Designing a minibinder against an Alveolata PDZ domain-containing protein

The surface this binder covers is a largely hydrophobic groove, with a strand on one side, a helix on the other, a glycine-rich loop at one end and charged residues around the rim. It belongs to a PDZ domain-containing protein from Alveolata, and the sequence used may be just one domain of it.

Target sequence: MGATGSCCSCEDDALPGSEDGRRPGRETRKRSPNEFTIVIDRRTGEGLGIDASPEKNGTLEIKNITPGGLVDRWNRSQPPDSREHVMPGHRVIEVNGRYSSAVQLIAACRENEELHITVIP

Starting binder, a helical design of 63 residues: QLSARRFKRFLYNLAEFYLENGGSEEERYILIEMPAIFNGYDYDEAMKRFFKALRKARRERAQ

On the target, the loop includes Gly47 to Gly49, the strand runs from Ile50 to Glu55, and the helix presents Val103, Ile106, Ala107, Cys109 and Arg110. All structures and outcomes here are computed predictions, and none has been tested in the lab. Each round mutates the running best, initially the starting binder, and is compared with it.

Round 1. F10V, M34Y and G40Q together are predicted to impair binding severely. Binder Met34 originally lies against target Ala52, Pro54 and Ile106, while binder Phe10 and Gly40 only graze the target. The variant cannot be placed with confidence. A rigid tyrosine may fit poorly where methionine spans the groove, but any of the three mutations could be responsible.

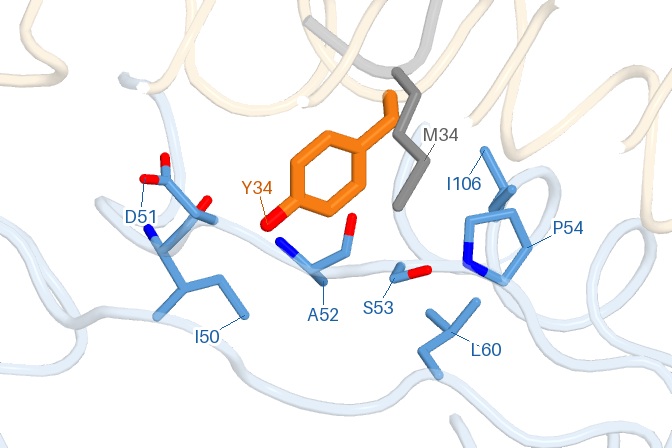
M34Y overlaid on the earlier pose near target Ala52, Pro54 and Ile106, with the old side chain in gray, the new one in orange and target residues in blue. Throughout, dashed lines are the polar contacts of just the one model drawn; only those that persist from model to model count as bonds in the text.

Round 2. F38M underperforms badly in silico. Binder Phe38, at the end of helix 2, nestles among target Leu48, Ile50, Ala52, Leu60, Ile106 and Cys109. Methionine keeps the backbone hydrogen bonds to target Leu48, Gly49 and Ile50 but loses Ala52, Leu60 and Ile106, suggesting that in this background it fills the pocket less completely.

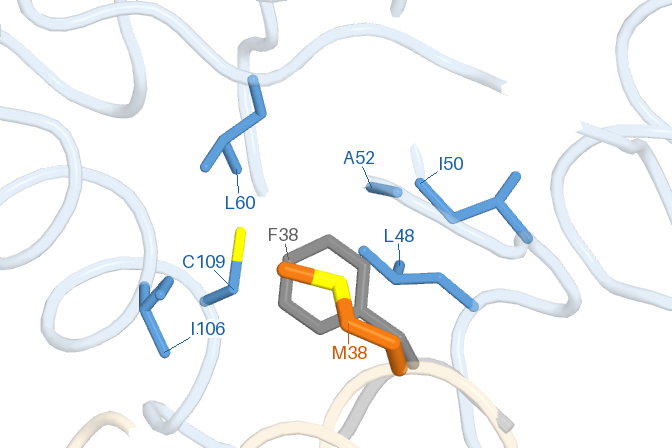
F38M among target Leu48, Ile50, Ala52, Leu60, Ile106 and Cys109.

Round 3. L14K is strongly disfavored by the calculation. Leu14, on binder helix 1, rests on target Pro54, and with lysine no reliable pose emerges. Proline offers a nonpolar ring, which probably gives a charged side chain little in return for shedding water.

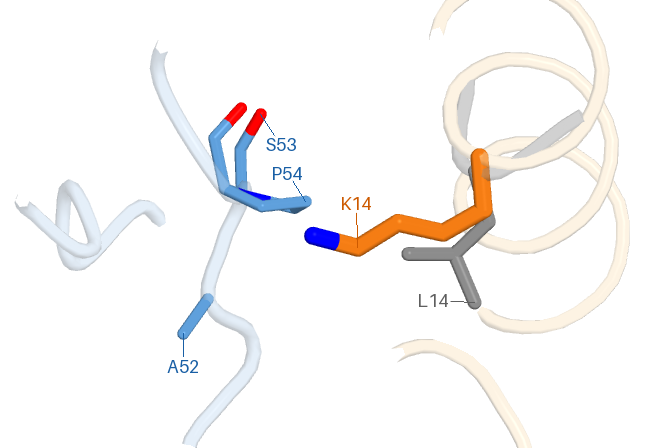
L14K overlaid on the earlier pose beside target Ala52, Ser53 and Pro54.

Round 4. G40A is predicted to impair binding greatly. Gly40, in the binder loop after helix 2, only brushes target Gly47, yet the alanine variant has no dependable placement. The loop may need a backbone conformation that favors glycine, or may lack room for a methyl group.

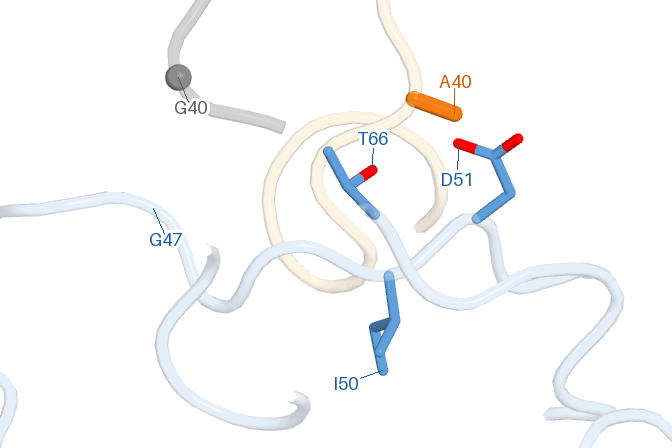
G40A overlaid on the earlier pose near target Gly47, Ile50, Asp51 and Thr66.

Round 5. F51L underperforms in silico. Neither side chain at this position on binder helix 3 keeps in touch with the target, so the contacts do not explain the result. An effect on the binder's own packing is possible.

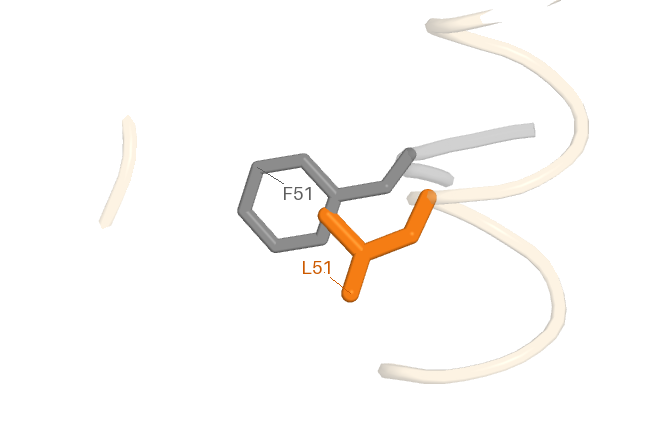
F51L, with no target residue close enough to draw.

Round 6. With I37E, the design is heavily disfavored by the calculation. Binder Ile37 leans on target Cys109 and Arg110 and makes a backbone hydrogen bond to target Leu48. Glutamate might look like a partner for that arginine, but it leaves the pose uncertain, so nonpolar contact likely matters more here.

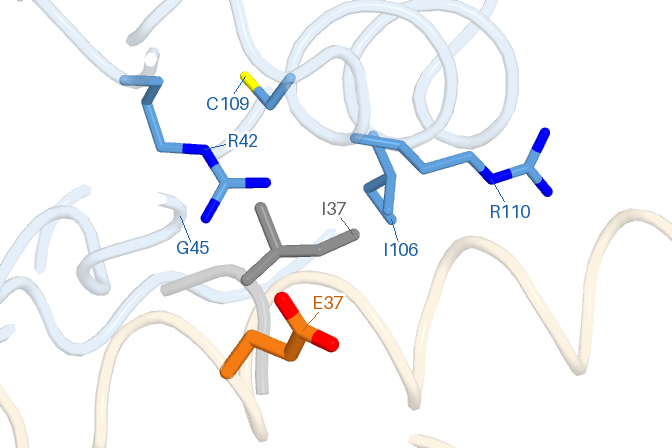
I37E overlaid on the earlier pose near target Arg42, Cys109 and Arg110.

Round 7. The combination of E20D, M34I and I37F underperforms by a wide margin in silico. Beforehand, binder Glu20 forms a salt bridge with target Lys56, and binder Met34 and Ile37 line the groove. No trustworthy arrangement is found afterward. Shortening the acid or reshaping either hydrophobic side chain could be the cause.

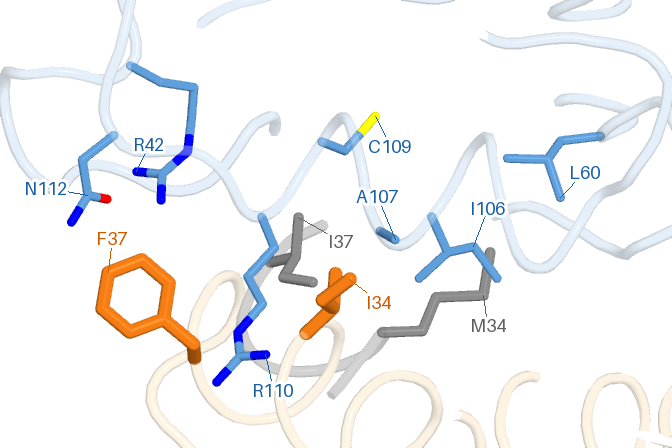
M34I and I37F near target Leu60, Ile106, Cys109 and Arg110.

Round 8. R9A, E27D and F38M are jointly predicted to impair binding sharply. In the running best, binder Arg9 has no lasting target contact, Glu27 touches target Val103, and Phe38 fills the pocket. The variant's position is unresolved. F38M was costly alone in this background and may account for much of the loss.

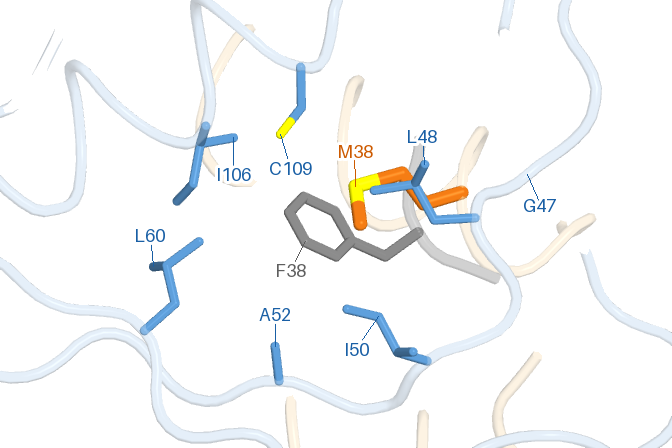
F38M overlaid on the earlier pose among target Leu48, Ile50, Leu60 and Ile106.

Round 9. L31A is strongly disfavored by the calculation. Leu31, on binder helix 2, makes only glancing contact with target Pro54, Val103 and Ile106, but trimming it leaves no convincing complex. Its bulk may support neighboring interface residues or the binder's fold.

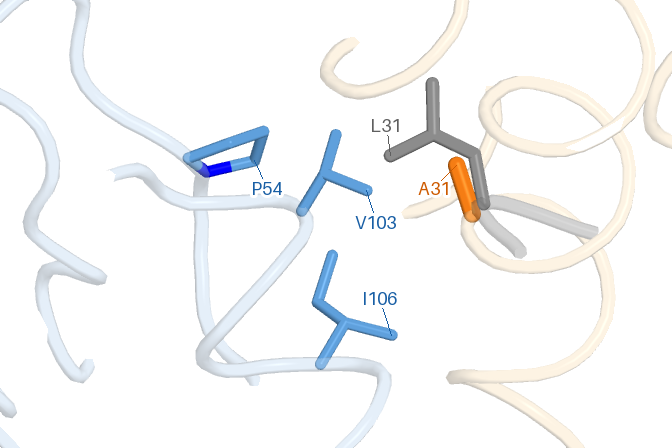
L31A near target Pro54, Val103 and Ile106.

Round 10. A variant carrying R6M, F10D and L31A greatly underperforms in silico. It removes the charge that pairs binder Arg6 with target Asp51 and puts a new acid near that same strand. No pose is reliable enough to inspect, and L31A already does comparable damage alone, so the roles of the other two remain unclear.

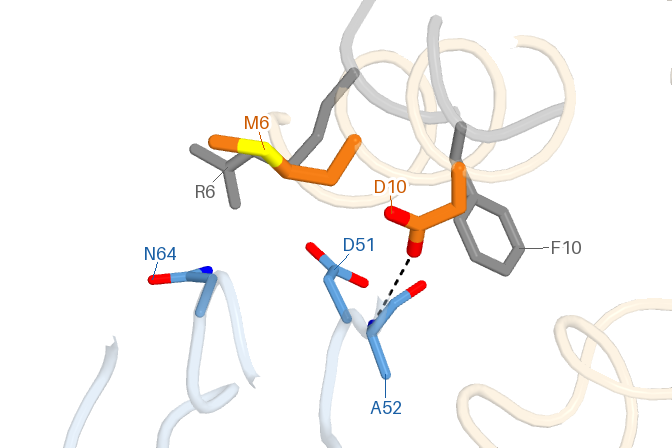
R6M and F10D near target Asp51, Ala52 and Asn64.

Round 11. F10M is predicted to improve binding, and it joins the running best. On binder helix 1, a faint contact with target Ala52 becomes a faint one with Asp51, while binder Phe38 loses its contact with target Ile106. These shifts do not explain the gain, though a flexible methionine may settle more easily beside the strand.

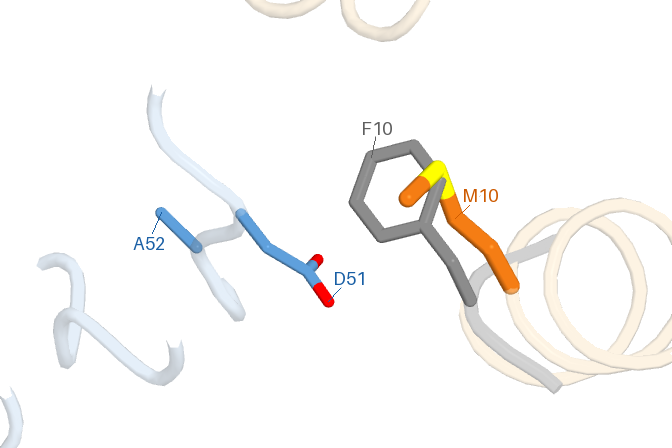
F10M beside target Asp51 and Ala52.

Round 12. E27N, M34L and K56R together are heavily disfavored by the calculation. Binder Asn27 still meets target Val103, and binder position 56 has no steady target contact either way. Binder Leu34 keeps target Ile106 but loses Ala52 and Pro54, while binder Leu2 picks up target Asp51. Leucine's shorter reach across the groove is a plausible cause, though it is not isolated.

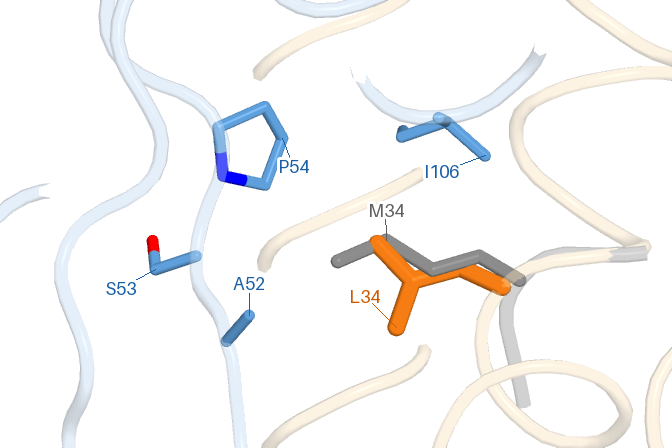
M34L near target Ala52, Ser53, Pro54 and Ile106.

Round 13. I30L underperforms the running best in silico. Ile30, on binder helix 2, covers target Val103, Ile106 and Ala107, whereas leucine misses Ile106. Moving the side chain's branch point apparently loosens the fit against the target helix in this setting.

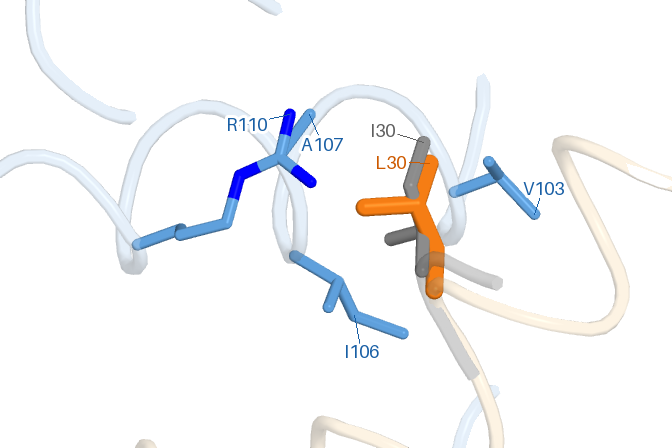
I30L near target Val103, Ile106, Ala107 and Arg110.

Round 14. I37V is predicted to impair binding severely. Binder Val37 retains both the backbone hydrogen bond to target Leu48 and the packing against Cys109 and Arg110, so the contacts offer no explanation. Isoleucine's extra carbon may simply give a snugger fit.

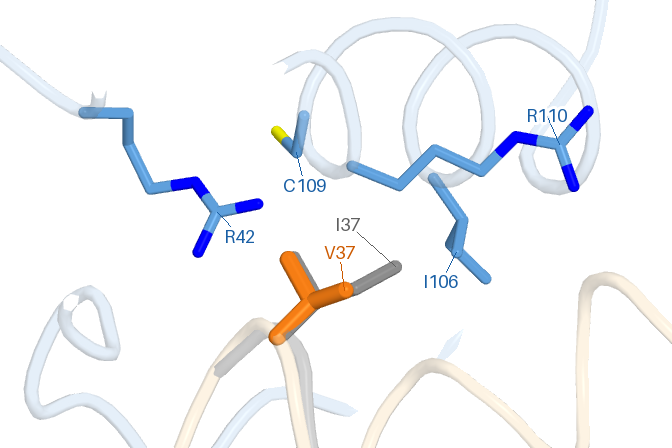
I37V near target Arg42, Ile106, Cys109 and Arg110.

Round 15. The design with E20D, I30L and F38M outperforms the running best in silico, and all three mutations carry forward. Binder Asp20 touches target Lys56 without the former salt bridge, and binder Leu30 holds target Ile106 and Ala107 but releases Val103. Binder Met38 gives up packing with target Leu48, Ala52 and Leu60, keeps Ile50 and Cys109, and gains Ile106 and a backbone hydrogen bond to Ile50. Nearby, binder Met34 adds target Ser53, and binder Asn39 trades its hydrogen bond to the target Ile50 backbone for packing against Gly49 and Ile50. The salt bridge from binder Arg6 to target Asp51 disappears. Since I30L and F38M each lost ground alone, the latter before F10M was present, the gain probably reflects a joint resettling that cannot be assigned to one mutation.

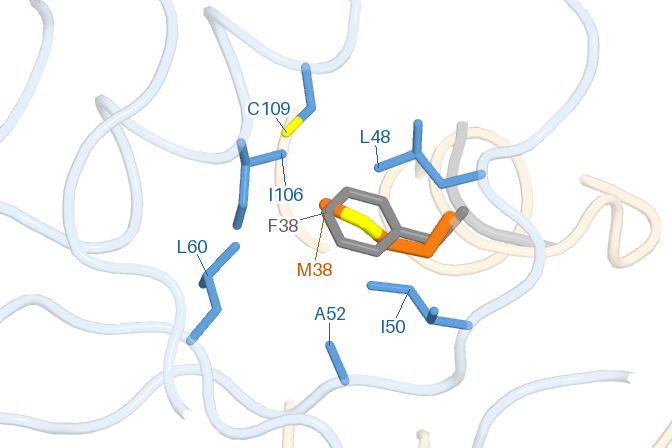
F38M among target Leu48, Ile50, Ala52, Leu60, Ile106 and Cys109.

Round 16. K52R leaves predicted binding about the same and is not kept. This position on binder helix 3 has no persistent target contact before or after, and the swap preserves its positive charge, which fits a neutral result.

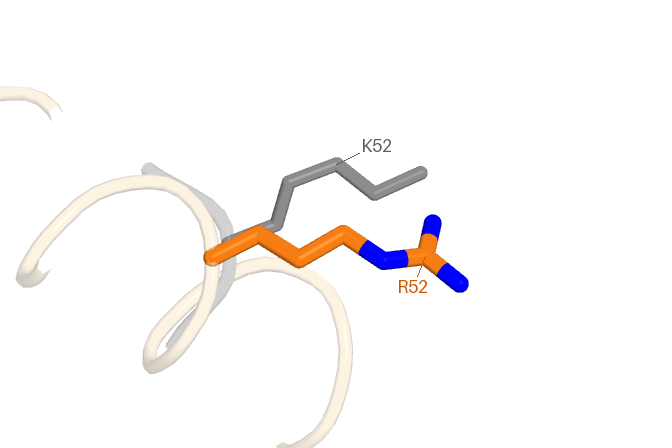
K52R, with no target residue near enough to show.

Round 17. E27D, M34L and N39A as a set are strongly disfavored by the calculation. Binder Asp27 keeps target Val103, but Leu34 loses target Ser53, Pro54 and Leu60. Binder Ala39 only skims the strand and cannot make asparagine's hydrogen bonds to target Asp51 and Thr66. Although binder Met38 gains target Leu48 and Leu60, binder Leu30 loses target Ile106, Glu33 its salt bridge to target Arg110, and Tyr41 its hydrogen bond to target Asp51. Lost packing and lost polar bonds probably both contribute.

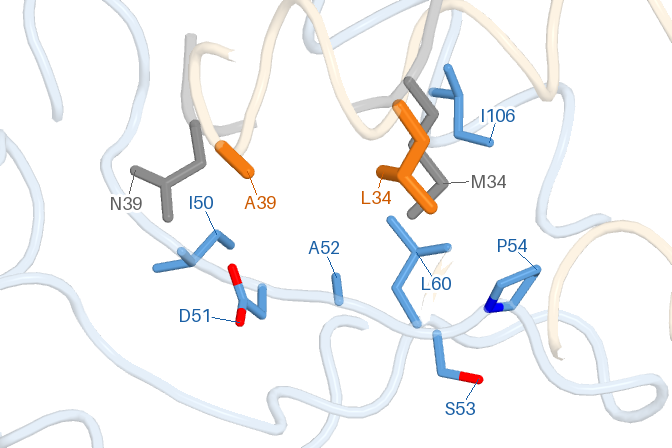
M34L and N39A near target Ile50, Asp51, Pro54, Leu60 and Ile106.

Round 18. Y41R underperforms badly in silico. Tyr41, in the binder loop, both lies against target Asp51 and hydrogen bonds to it. Arginine replaces this with a salt bridge, and binder Asn39 loses contact with target Gly49. Charge pairing apparently cannot make up for the ring's packing and its possible support of the loop.

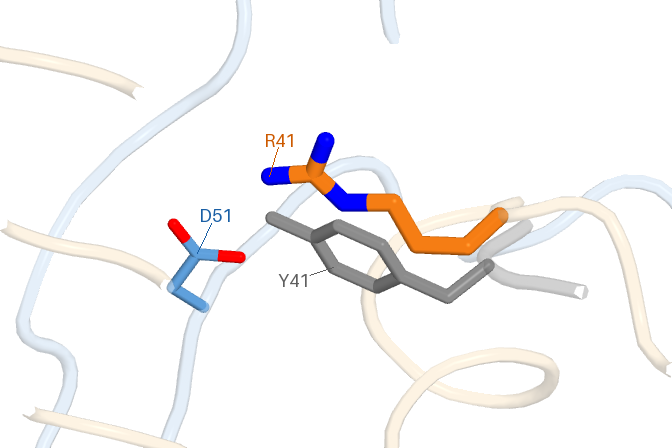
Y41R beside target Asp51.

The best design overall comes from round 15 and carries F10M, E20D, I30L and F38M. It far outperforms the starting binder in silico, and its interface is predicted with confidence.

Final sequence: QLSARRFKRMLYNLAEFYLDNGGSEEERYLLIEMPAIMNGYDYDEAMKRFFKALRKARRERAQ

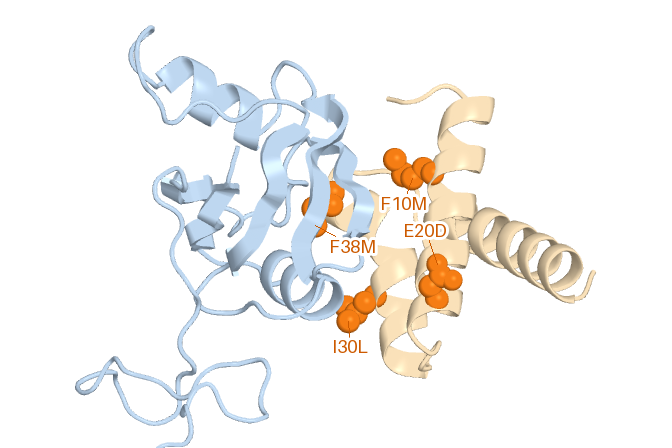
The whole final complex, with the target in pale blue, the binder in pale orange and the side chains that differ from the start as orange spheres.

For this target, the predictions favor a binder helix that lays hydrophobic side chains along the groove and ends in backbone hydrogen bonds to target Leu48, Gly49 and Ile50. Binder position 37 does best with isoleucine, and even valine is costly. A long, flexible Met34 spans from the target's strand to its helix, and every variant replacing it does far worse, though always alongside other mutations. Binder positions 30 and 38 suit hydrophobic residues whose best shape depends on context: leucine and methionine are favored together in the presence of Met10 and Asp20.

Around that core, the predictions favor binder Leu14 and Phe17 over target Pro54, methionine at binder position 10, and a binder loop that keeps Gly40 and presents Asn39 and Tyr41 for hydrogen bonding to target Asp51. Binder Glu33 pairs with target Arg110 at the rim, although neither it nor Phe17 is ever mutated. The calculations argue against lysine at binder position 14, glutamate at 37 and arginine at 41, and against shrinking binder Leu31 or Phe51, however little those two touch the target.